# Worked Problems on a Helical Minibinder for a Streptomyces SH3 Domain-Containing Protein

The target is an SH3 domain-containing protein from Streptomyces. Its sequence: MRMRAKVVTTIAAGLLAAAGMSAPTAAAVGQDTRAPASGQTVTNTWVYTWTSANIRSCASTQCSINYTVPANYELSAICWAHGQWVSQNGVSHDKWVLLGSGSSWIWGGLLKGNQTGNVPNQC

The binder is a 65-residue minibinder with three helices. Its starting sequence: EEEDDDDDADDPNFDFQAVKETLVEMIESGASAEIIEDFLNVMAPKRRRKAERWLRKYLAELAAA

The predicted pose of the binder on its target:
Amino acid sequence: MRMRAKVVTTIAAGLLAAAGMSAPTAAAVGQDTRAPASGQTVTNTWVYTWTSANIRSCASTQCSINYTVPANYELSAICWAHGQWVSQNGVSHDKWVLLGSGSSWIWGGLLKGNQTGNVPNQC
Amino acid sequence: EEEDDDDDADDPNFDFQAVKETLVEMIESGASAEIIEDFLNVMAPKRRRKAERWLRKYLAELAAA
């Protein structure tokens, strides 16, 4: 009836961390007064919507919408690619912009500036 | 009006109220953590930190309800 798993050794460390839950895990999180990190190292092109815009899971209006952003909204962008041809608001092209997460897309016709929101690099 | 002394609150390119509403909708619809991270990762670092702080508070309020 004593079932000994070889992982018993984690008891001391794990329990102390859990007993630390009696303590200040939230306090440690609340101490984000440590010096603000010097800005992020990721540098992307910034694009701005001119209208409310769906942010999609791929470069097509048939891809699921991950979320929607309002007009005049700042987004980090990496590169542009050809995707579904879209004709909307007097603009017609197939250039889509990959956003800074690396996982979501916006049609370039929804961005201020040129067909790619002034993103220079093609993916 | 004294609670609106944050310059970012008046930034025409950053509507924090819209950010909060979007985060709430994503959480209520059951959006994956990956999708929420995607939304946060397309913001400037200062704005992402503000959104993450608000999101943490919001999630704590939900857990207490």

The complexes here are computer predictions, and every outcome is a score computed where the two chains meet; nothing is measured, and whether any design really binds is unknown.

The site on the target combines aromatic residues (Trp46, Tyr48, Tyr67, Tyr73), greasy ones (Val69, Leu75, Leu99, Pro70), a run of small polar ones (Ser101, Ser103, Ser104) and one acid, Glu74. In the starting design, helix 1 of the binder lays Val19 against the target's Tyr73 and Met26 against its Tyr67. On helix 2, the binder's Asp38 hydrogen-bonds to the target's Tyr67, Ser101 and Ser104, while Val42 sits by Leu75 and Leu99. The binder's Arg47, on helix 3, forms a salt bridge with Glu74.

Each mutant is compared with the baseline, the best design so far.

1. Isoleucine 35 to threonine is combined with arginine 53 to glutamine. In the baseline, Ile35 on helix 2 lies against the target's Asn66, and Arg53 on helix 3 has no lasting contact. How does the mutant compare? Prediction: it is inferior by the score, and the baseline stays. Thr35 still rests on Asn66 and Gln53 touches nothing steadily, though the pose shifts. The listed contacts do not explain the loss, and the two mutations cannot be separated.

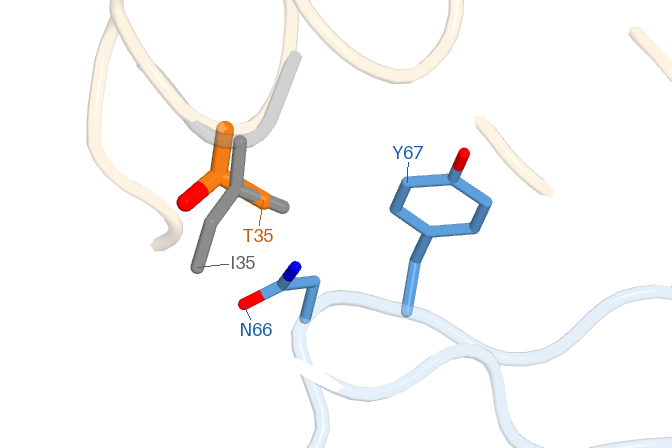
Close-up of isoleucine 35 to threonine with the target's Asn66 and Tyr67; the old side chain is gray, the new one orange and the target's residues blue. In every panel, a dashed line is a polar contact in that particular model; a bond that most other predictions lack is treated as absent in the text.

2. Three mutations come together: phenylalanine 14 to leucine, proline 45 to alanine and arginine 53 to glutamine. Phe14, in the loop before helix 1, only grazes the target's Asn72; Pro45 and Arg53 make no steady contact. What happens to the score? Prediction: binding is weaker, and the baseline is kept. None of the three new side chains holds a target residue, the pose shifts, and the binder's Asn13 leaves the target's Tyr48. That lost contact may contribute, but no single mutation can be blamed.

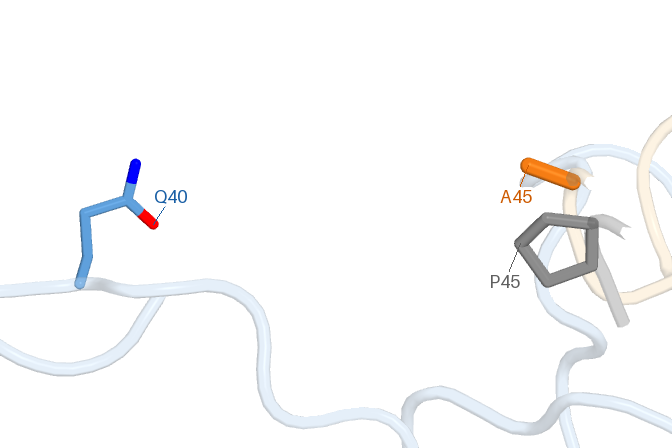
Close-up of proline 45 to alanine, with the target's Gln40.

3. Glutamate 37 to arginine reverses a charge on helix 2, at a position with no steady target contact. Does the reversal matter? Prediction: hardly, as the score is about level with the baseline, which stays in place. Arg37 merely brushes the target's Gly14. A likely reason is that glycine offers a charged side chain no opposite charge to pair with.

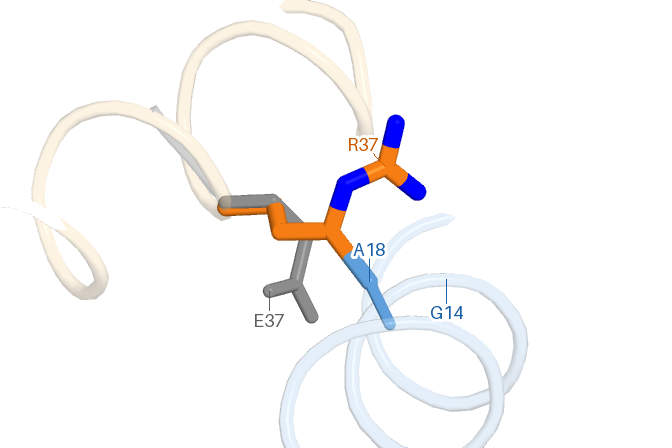
Close-up of glutamate 37 to arginine, with the target's Gly14 and Ala18.

4. Isoleucine 35 to valine, proline 45 to methionine and arginine 53 to glutamine are made at once. Of the old residues, only Ile35 has a steady contact, against the target's Asn66. Is this mutant favored? Prediction: it is strongly disfavored by the calculation, and the baseline stands. The model cannot place this complex reliably, so no new contacts can be read. The cause stays open among the three mutations.

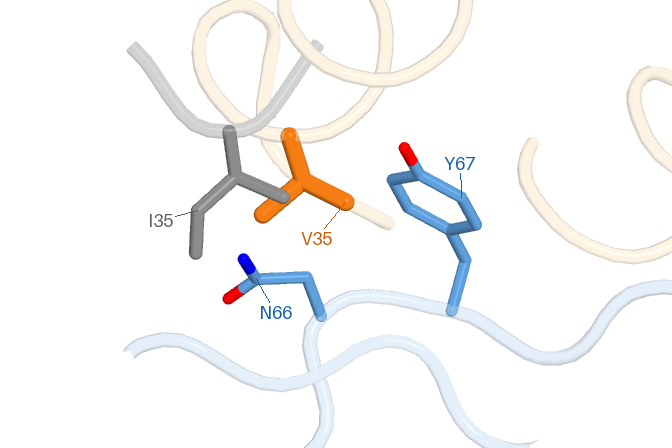
Close-up of isoleucine 35 to valine, with the target's Asn66 and Tyr67.

5. Asparagine 13 to histidine is paired with arginine 56 to glutamine. Asn13, in the loop before helix 1, rests on the target's Tyr48, and its backbone hydrogen-bonds to the backbone of Glu74; Arg56 has no steady contact. What does the pair do? Prediction: the score is practically unchanged, and the baseline remains. His13 keeps both contacts, adds Asn72, and its side chain hydrogen-bonds to the backbone of that residue, while Gln56 stays idle. The pose shifts, and the contacts do not show why the extra bond brings no gain.

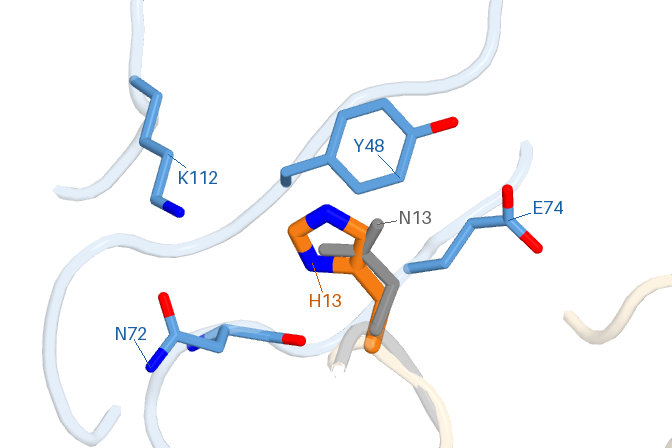
Close-up of asparagine 13 to histidine, with the target's Tyr48, Asn72, Glu74 and Lys112.

6. Threonine 22 to valine is joined by isoleucine 35 to leucine. Thr22 on helix 1 just grazes the target's Tyr67 and Thr68; Ile35 lies against Asn66. Which way does the score move? Prediction: the mutant is superior by the score and becomes the new baseline. Val22 now rests on the target's Val69, and Leu35 keeps Asn66. The pose shifts, with the binder's Ala18 gaining Tyr73 and Asn13 losing Tyr48. A greasy side chain beside Val69 plausibly helps, but leucine 35 could share the credit.

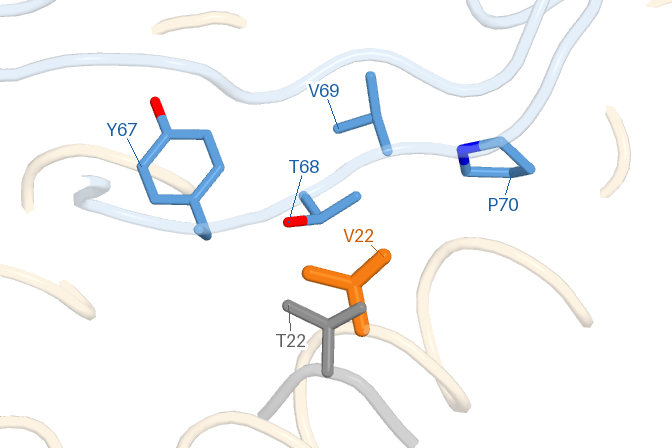
Close-up of threonine 22 to valine, with the target's Tyr67, Thr68, Val69 and Pro70.

7. Aspartate 38 to serine is a lone mutation on helix 2. Asp38 hydrogen-bonds to the target's Tyr67, Ser101 and Ser104 and lies against the first two. Can serine stand in? Prediction: no, as binding is far weaker, and the baseline holds. Ser38 only skims Tyr67, Ser101, Ser103 and Ser104, with no hydrogen bond left. The pose shifts, and Val22 gains Tyr67 without making up the loss. Serine is smaller and uncharged, which probably leaves this polar patch poorly served.

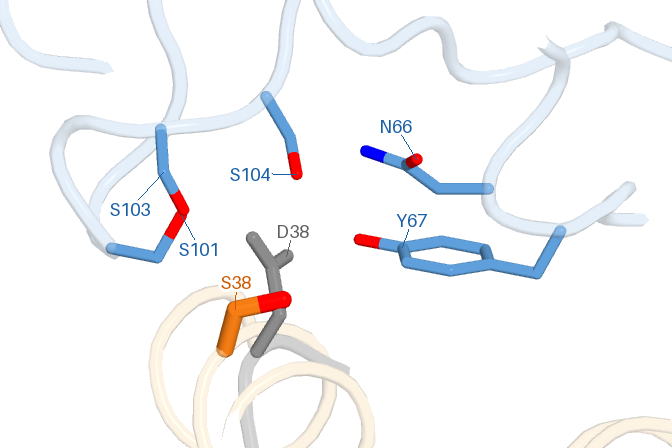
Close-up of aspartate 38 to serine, with the target's Asn66, Tyr67, Ser101, Ser103 and Ser104.

8. Leucine 35 to phenylalanine, asparagine 41 to glutamine and alanine 44 to valine arrive together. In the baseline, Leu35 touches the target's Asn66, Asn41 touches Ser101, and Ala44, in the loop after helix 2, touches Trp46. Are the larger side chains accepted? Prediction: the mutant is far inferior by the score, so the baseline is retained. No trustworthy pose emerges, and the new contacts are unknown. All three side chains grow, so crowding is possible, but the culprit cannot be identified.

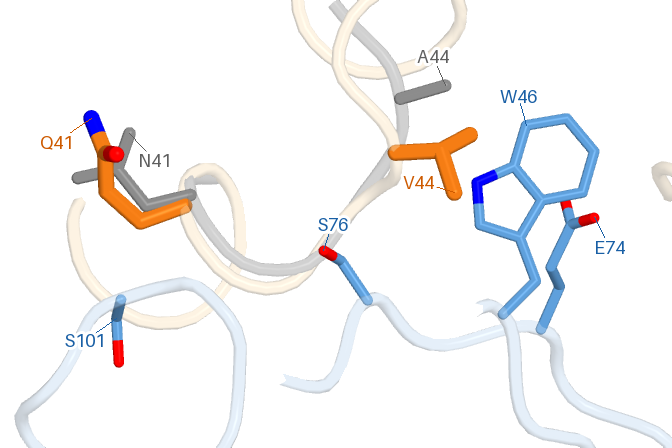
Close-up of asparagine 41 to glutamine and alanine 44 to valine, with the target's Trp46, Glu74, Ser76 and Ser101.

9. Methionine 26 to aspartate changes helix 1 alone. Met26 lies against the target's Tyr67. What follows when a greasy side chain becomes an acid? Prediction: the mutation is expected to reduce affinity greatly, and the baseline stays. The complex has no dependable pose, so Asp26 cannot be assigned contacts. The likely reason is that a charged side chain suits the tyrosine's ring poorly where a greasy one had rested.

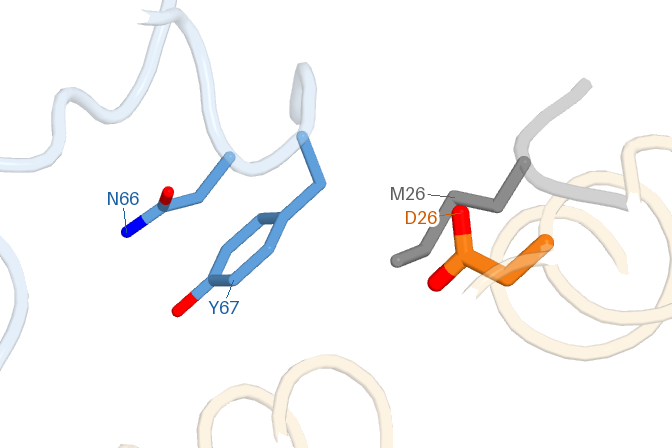
Close-up of methionine 26 to aspartate, with the target's Asn66 and Tyr67.

10. Alanine 44 to arginine is made alone, in the loop between helices 2 and 3. Ala44 rests on the target's Trp46, with Glu74 nearby. What does a long, positive side chain do here? Prediction: it is expected to enhance affinity, and this mutant is the new baseline. Arg44 keeps Trp46 and adds a salt bridge with Glu74. The pose shifts: Val22 gains Tyr67, whereas Asp38 loses its contacts with that tyrosine. The new pairing of opposite charges probably outweighs that loss.

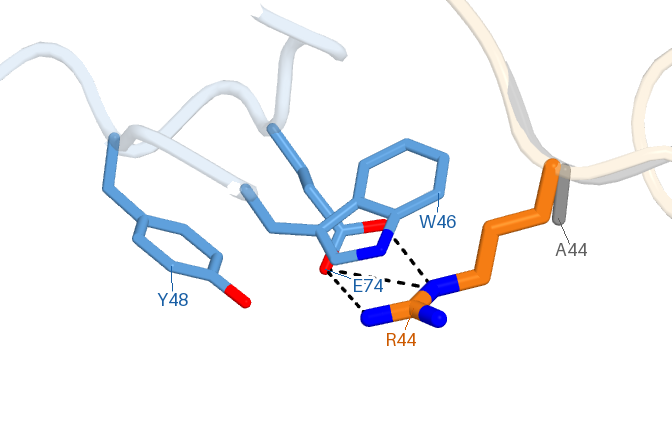
Close-up of alanine 44 to arginine, with the target's Trp46, Tyr48 and Glu74.

11. Alanine 18 to glycine, phenylalanine 39 to threonine and arginine 47 to histidine are combined. Ala18 touches the target's Pro70 and Tyr73, Phe39 lies against Tyr67 and Tyr73, and Arg47 forms a salt bridge with Glu74. How much does the trio cost? Prediction: almost nothing, since the score is about the same; the baseline is unchanged. Yet Gly18 and His47 only brush their old partners, and Thr39 keeps Tyr67 alone. The pose shifts, Val22 gains Tyr73, and Val42 loses Ser101. The gain may offset some losses, but the contacts do not settle it.

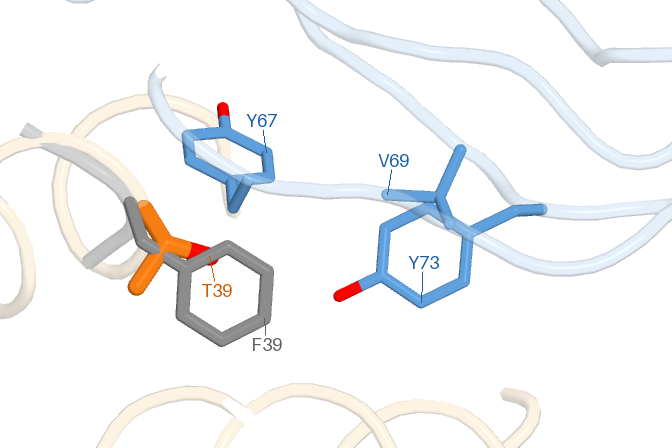
Close-up of phenylalanine 39 to threonine, with the target's Tyr67, Val69 and Tyr73.

12. Glutamate 1 to aspartate, glutamate 34 to arginine and valine 42 to asparagine form the next mutant. Glu1 and Glu34 have no steady contact. Val42 lies against the target's Leu75, Leu99, Gly100 and Ser101, and its backbone hydrogen-bonds to that of Ser76. Does a polar residue 42 pay? Prediction: the outcome is a near tie, and the baseline stays. Asn42 hydrogen-bonds to Tyr67, Ser104 and the backbones of Gly100 and Ser101, keeping Leu99 and the Ser76 bond. As the pose shifts, Asp38 regains a hydrogen bond to Tyr67, but Ala18 loses Tyr73, Val22 loses Val69 and Arg44 no longer lies against Glu74. New polar contacts perhaps balance lost greasy ones.

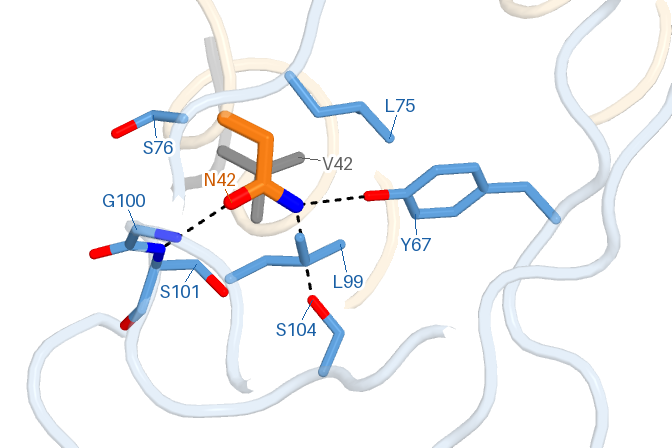
Close-up of valine 42 to asparagine, with the target's Tyr67, Leu75, Ser76, Leu99, Gly100, Ser101 and Ser104.

13. Valine 22 to isoleucine comes with glutamate 34 to arginine and glutamate 37 to arginine. Val22 rests on the target's Tyr67 and Val69, Glu34 is free, and Glu37 grazes Leu15. Is the combination favored? Prediction: yes, it is favored by the calculation and becomes the baseline. Ile22 keeps both partners and reaches Tyr73; neither arginine holds a steady contact. The pose shifts, Ala18 leaves Pro70 and Tyr73, and Phe39 leaves Tyr73. The larger greasy side chain may help, though the arginines cannot be ruled out.

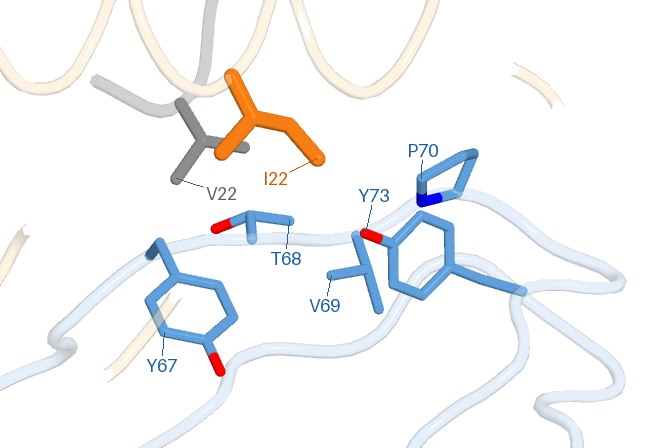
Close-up of valine 22 to isoleucine, with the target's Tyr67, Thr68, Val69, Pro70 and Tyr73.

14. Valine 42 to threonine is coupled with glutamate 61 to alanine. Val42 again touches the target's Leu75, Leu99, Gly100 and Ser101 and has its backbone bond to Ser76; Glu61 on helix 3 is free. What changes? Prediction: the score barely moves, and the baseline stays. Thr42 retains Leu75 and the Ser76 bond only. Elsewhere, Ala18 gains Pro70, and Asp38 gains Ser103, including a hydrogen bond to its backbone. These gains may compensate for the contacts lost at 42.

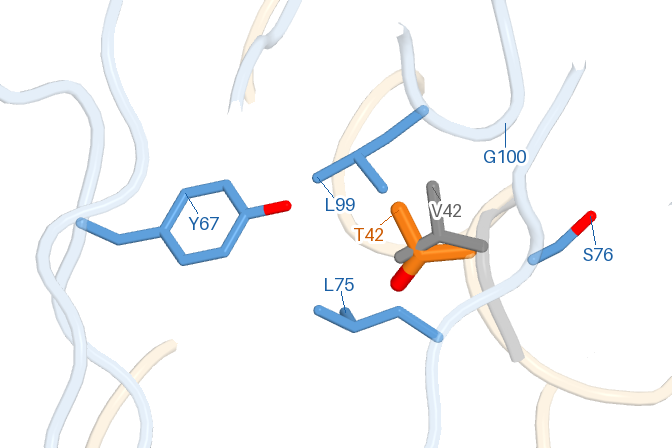
Close-up of valine 42 to threonine, with the target's Tyr67, Leu75, Ser76, Leu99 and Gly100.

15. Now valine 42 to threonine stands alone, starting from the same contacts with Leu75, Leu99, Gly100, Ser101 and Ser76 of the target. Does isolating it alter the verdict? Prediction: the result is again about equal, leaving the baseline in place. Thr42 keeps Leu75 and the backbone bond to Ser76, while Ala18 gains Pro70 and Asp38 gains Ser103. Threonine is thus tolerated by itself, plausibly because the backbone bond survives.

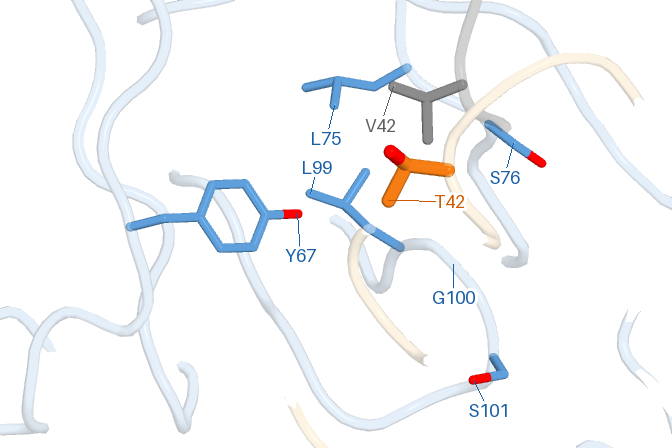
Close-up of valine 42 to threonine as a single mutation, with the target's Tyr67, Leu75, Ser76, Leu99, Gly100 and Ser101.

16. Leucine 35 to isoleucine and phenylalanine 39 to leucine alter two helix 2 positions. Leu35 lies against the target's Asn66, and Phe39 against Tyr67. Do these greasy swaps preserve the score? Prediction: they do not; predicted binding is weaker, and the baseline remains. Ile35 still meets Asn66 and Leu39 still meets Tyr67, so the contacts do not explain the drop or show which mutation causes it.

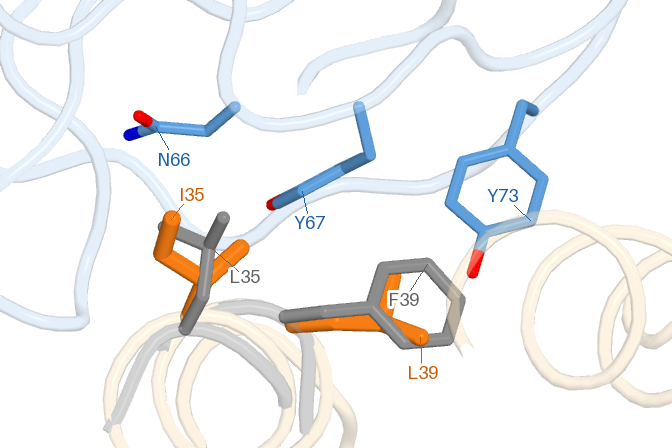
Close-up of phenylalanine 39 to leucine and leucine 35 to isoleucine, with the target's Asn66, Tyr67 and Tyr73.

17. Glutamate 25 to threonine, valine 42 to threonine and lysine 57 to arginine are brought together. Glu25 and Lys57 have no steady contact; Val42 has the target partners described before. Where does the mutant land? Prediction: level with the baseline, which is not replaced. Thr42 keeps Leu75 and the Ser76 backbone bond, Thr25 and Arg57 remain free, and Ala18 gains Pro70 as the pose shifts. The result matches threonine 42 alone, so the other two mutations add no visible benefit.

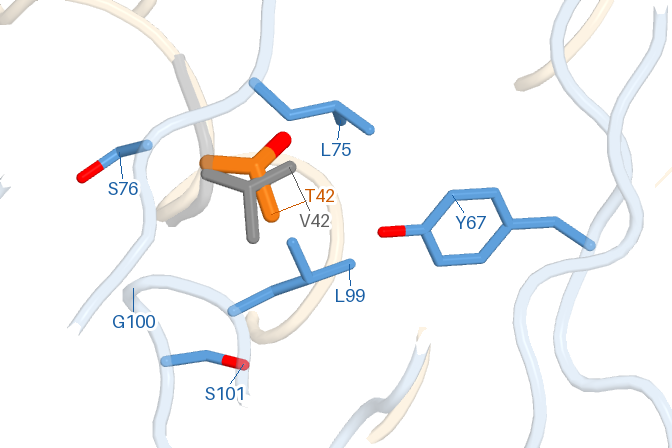
Close-up of valine 42 to threonine in the triple mutant, with the target's Tyr67, Leu75, Ser76, Leu99, Gly100 and Ser101.

The overall best is the mutant from problem 13, which carries Ile22, Arg34, Leu35, Arg37 and Arg44 and is far superior to the starting design by the score. Its sequence: EEEDDDDDADDPNFDFQAVKEILVEMIESGASARLIRDFLNVMRPKRRRKAERWLRKYLAELAAA

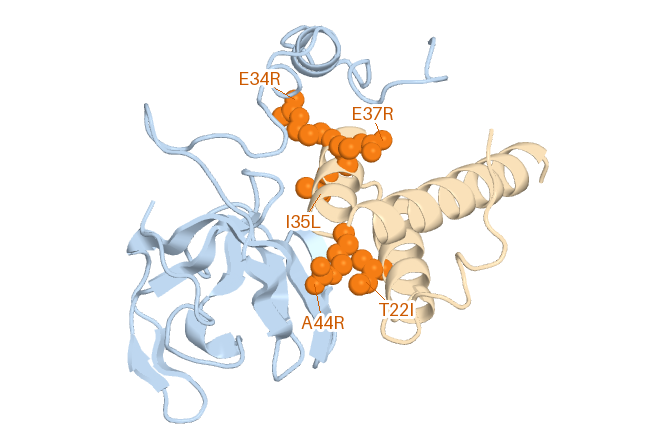
The whole final complex, with the target pale blue, the binder pale orange and the side chains that differ from the start shown as orange spheres.

What does this target want from a binder? The clearest lessons come from single mutations. The predictions favor a greasy residue, methionine, at 26 against the target's Tyr67, and disfavor an acid there. They favor aspartate at 38, hydrogen-bonding to Ser101 and Ser104, over the smaller serine. At 44 they favor arginine, which lies on Trp46 and pairs with Glu74.

Other lessons are less certain because mutations came together. At 22, greasy valine and then isoleucine accompany gains near Tyr67, Val69 and Tyr73. At 35, leucine sits in the favored designs, while threonine, valine, isoleucine and phenylalanine all appear in inferior combinations. Position 42 is forgiving: valine, threonine and asparagine score alike, and all keep the backbone bond to Ser76. Arg47 also pairs with Glu74, but histidine there came in a combination that scored level, so its need is unproven. Phe39 is equally unsettled. Val19 and Asn41 touch Tyr73 and Ser101, but 19 was never varied and 41 only within a failed combination.

The predictions therefore favor greasy side chains facing the tyrosines and Val69, an acid facing the serines and a positive charge facing Glu74. What to avoid is a charge at 26 or a shortened side chain at 38.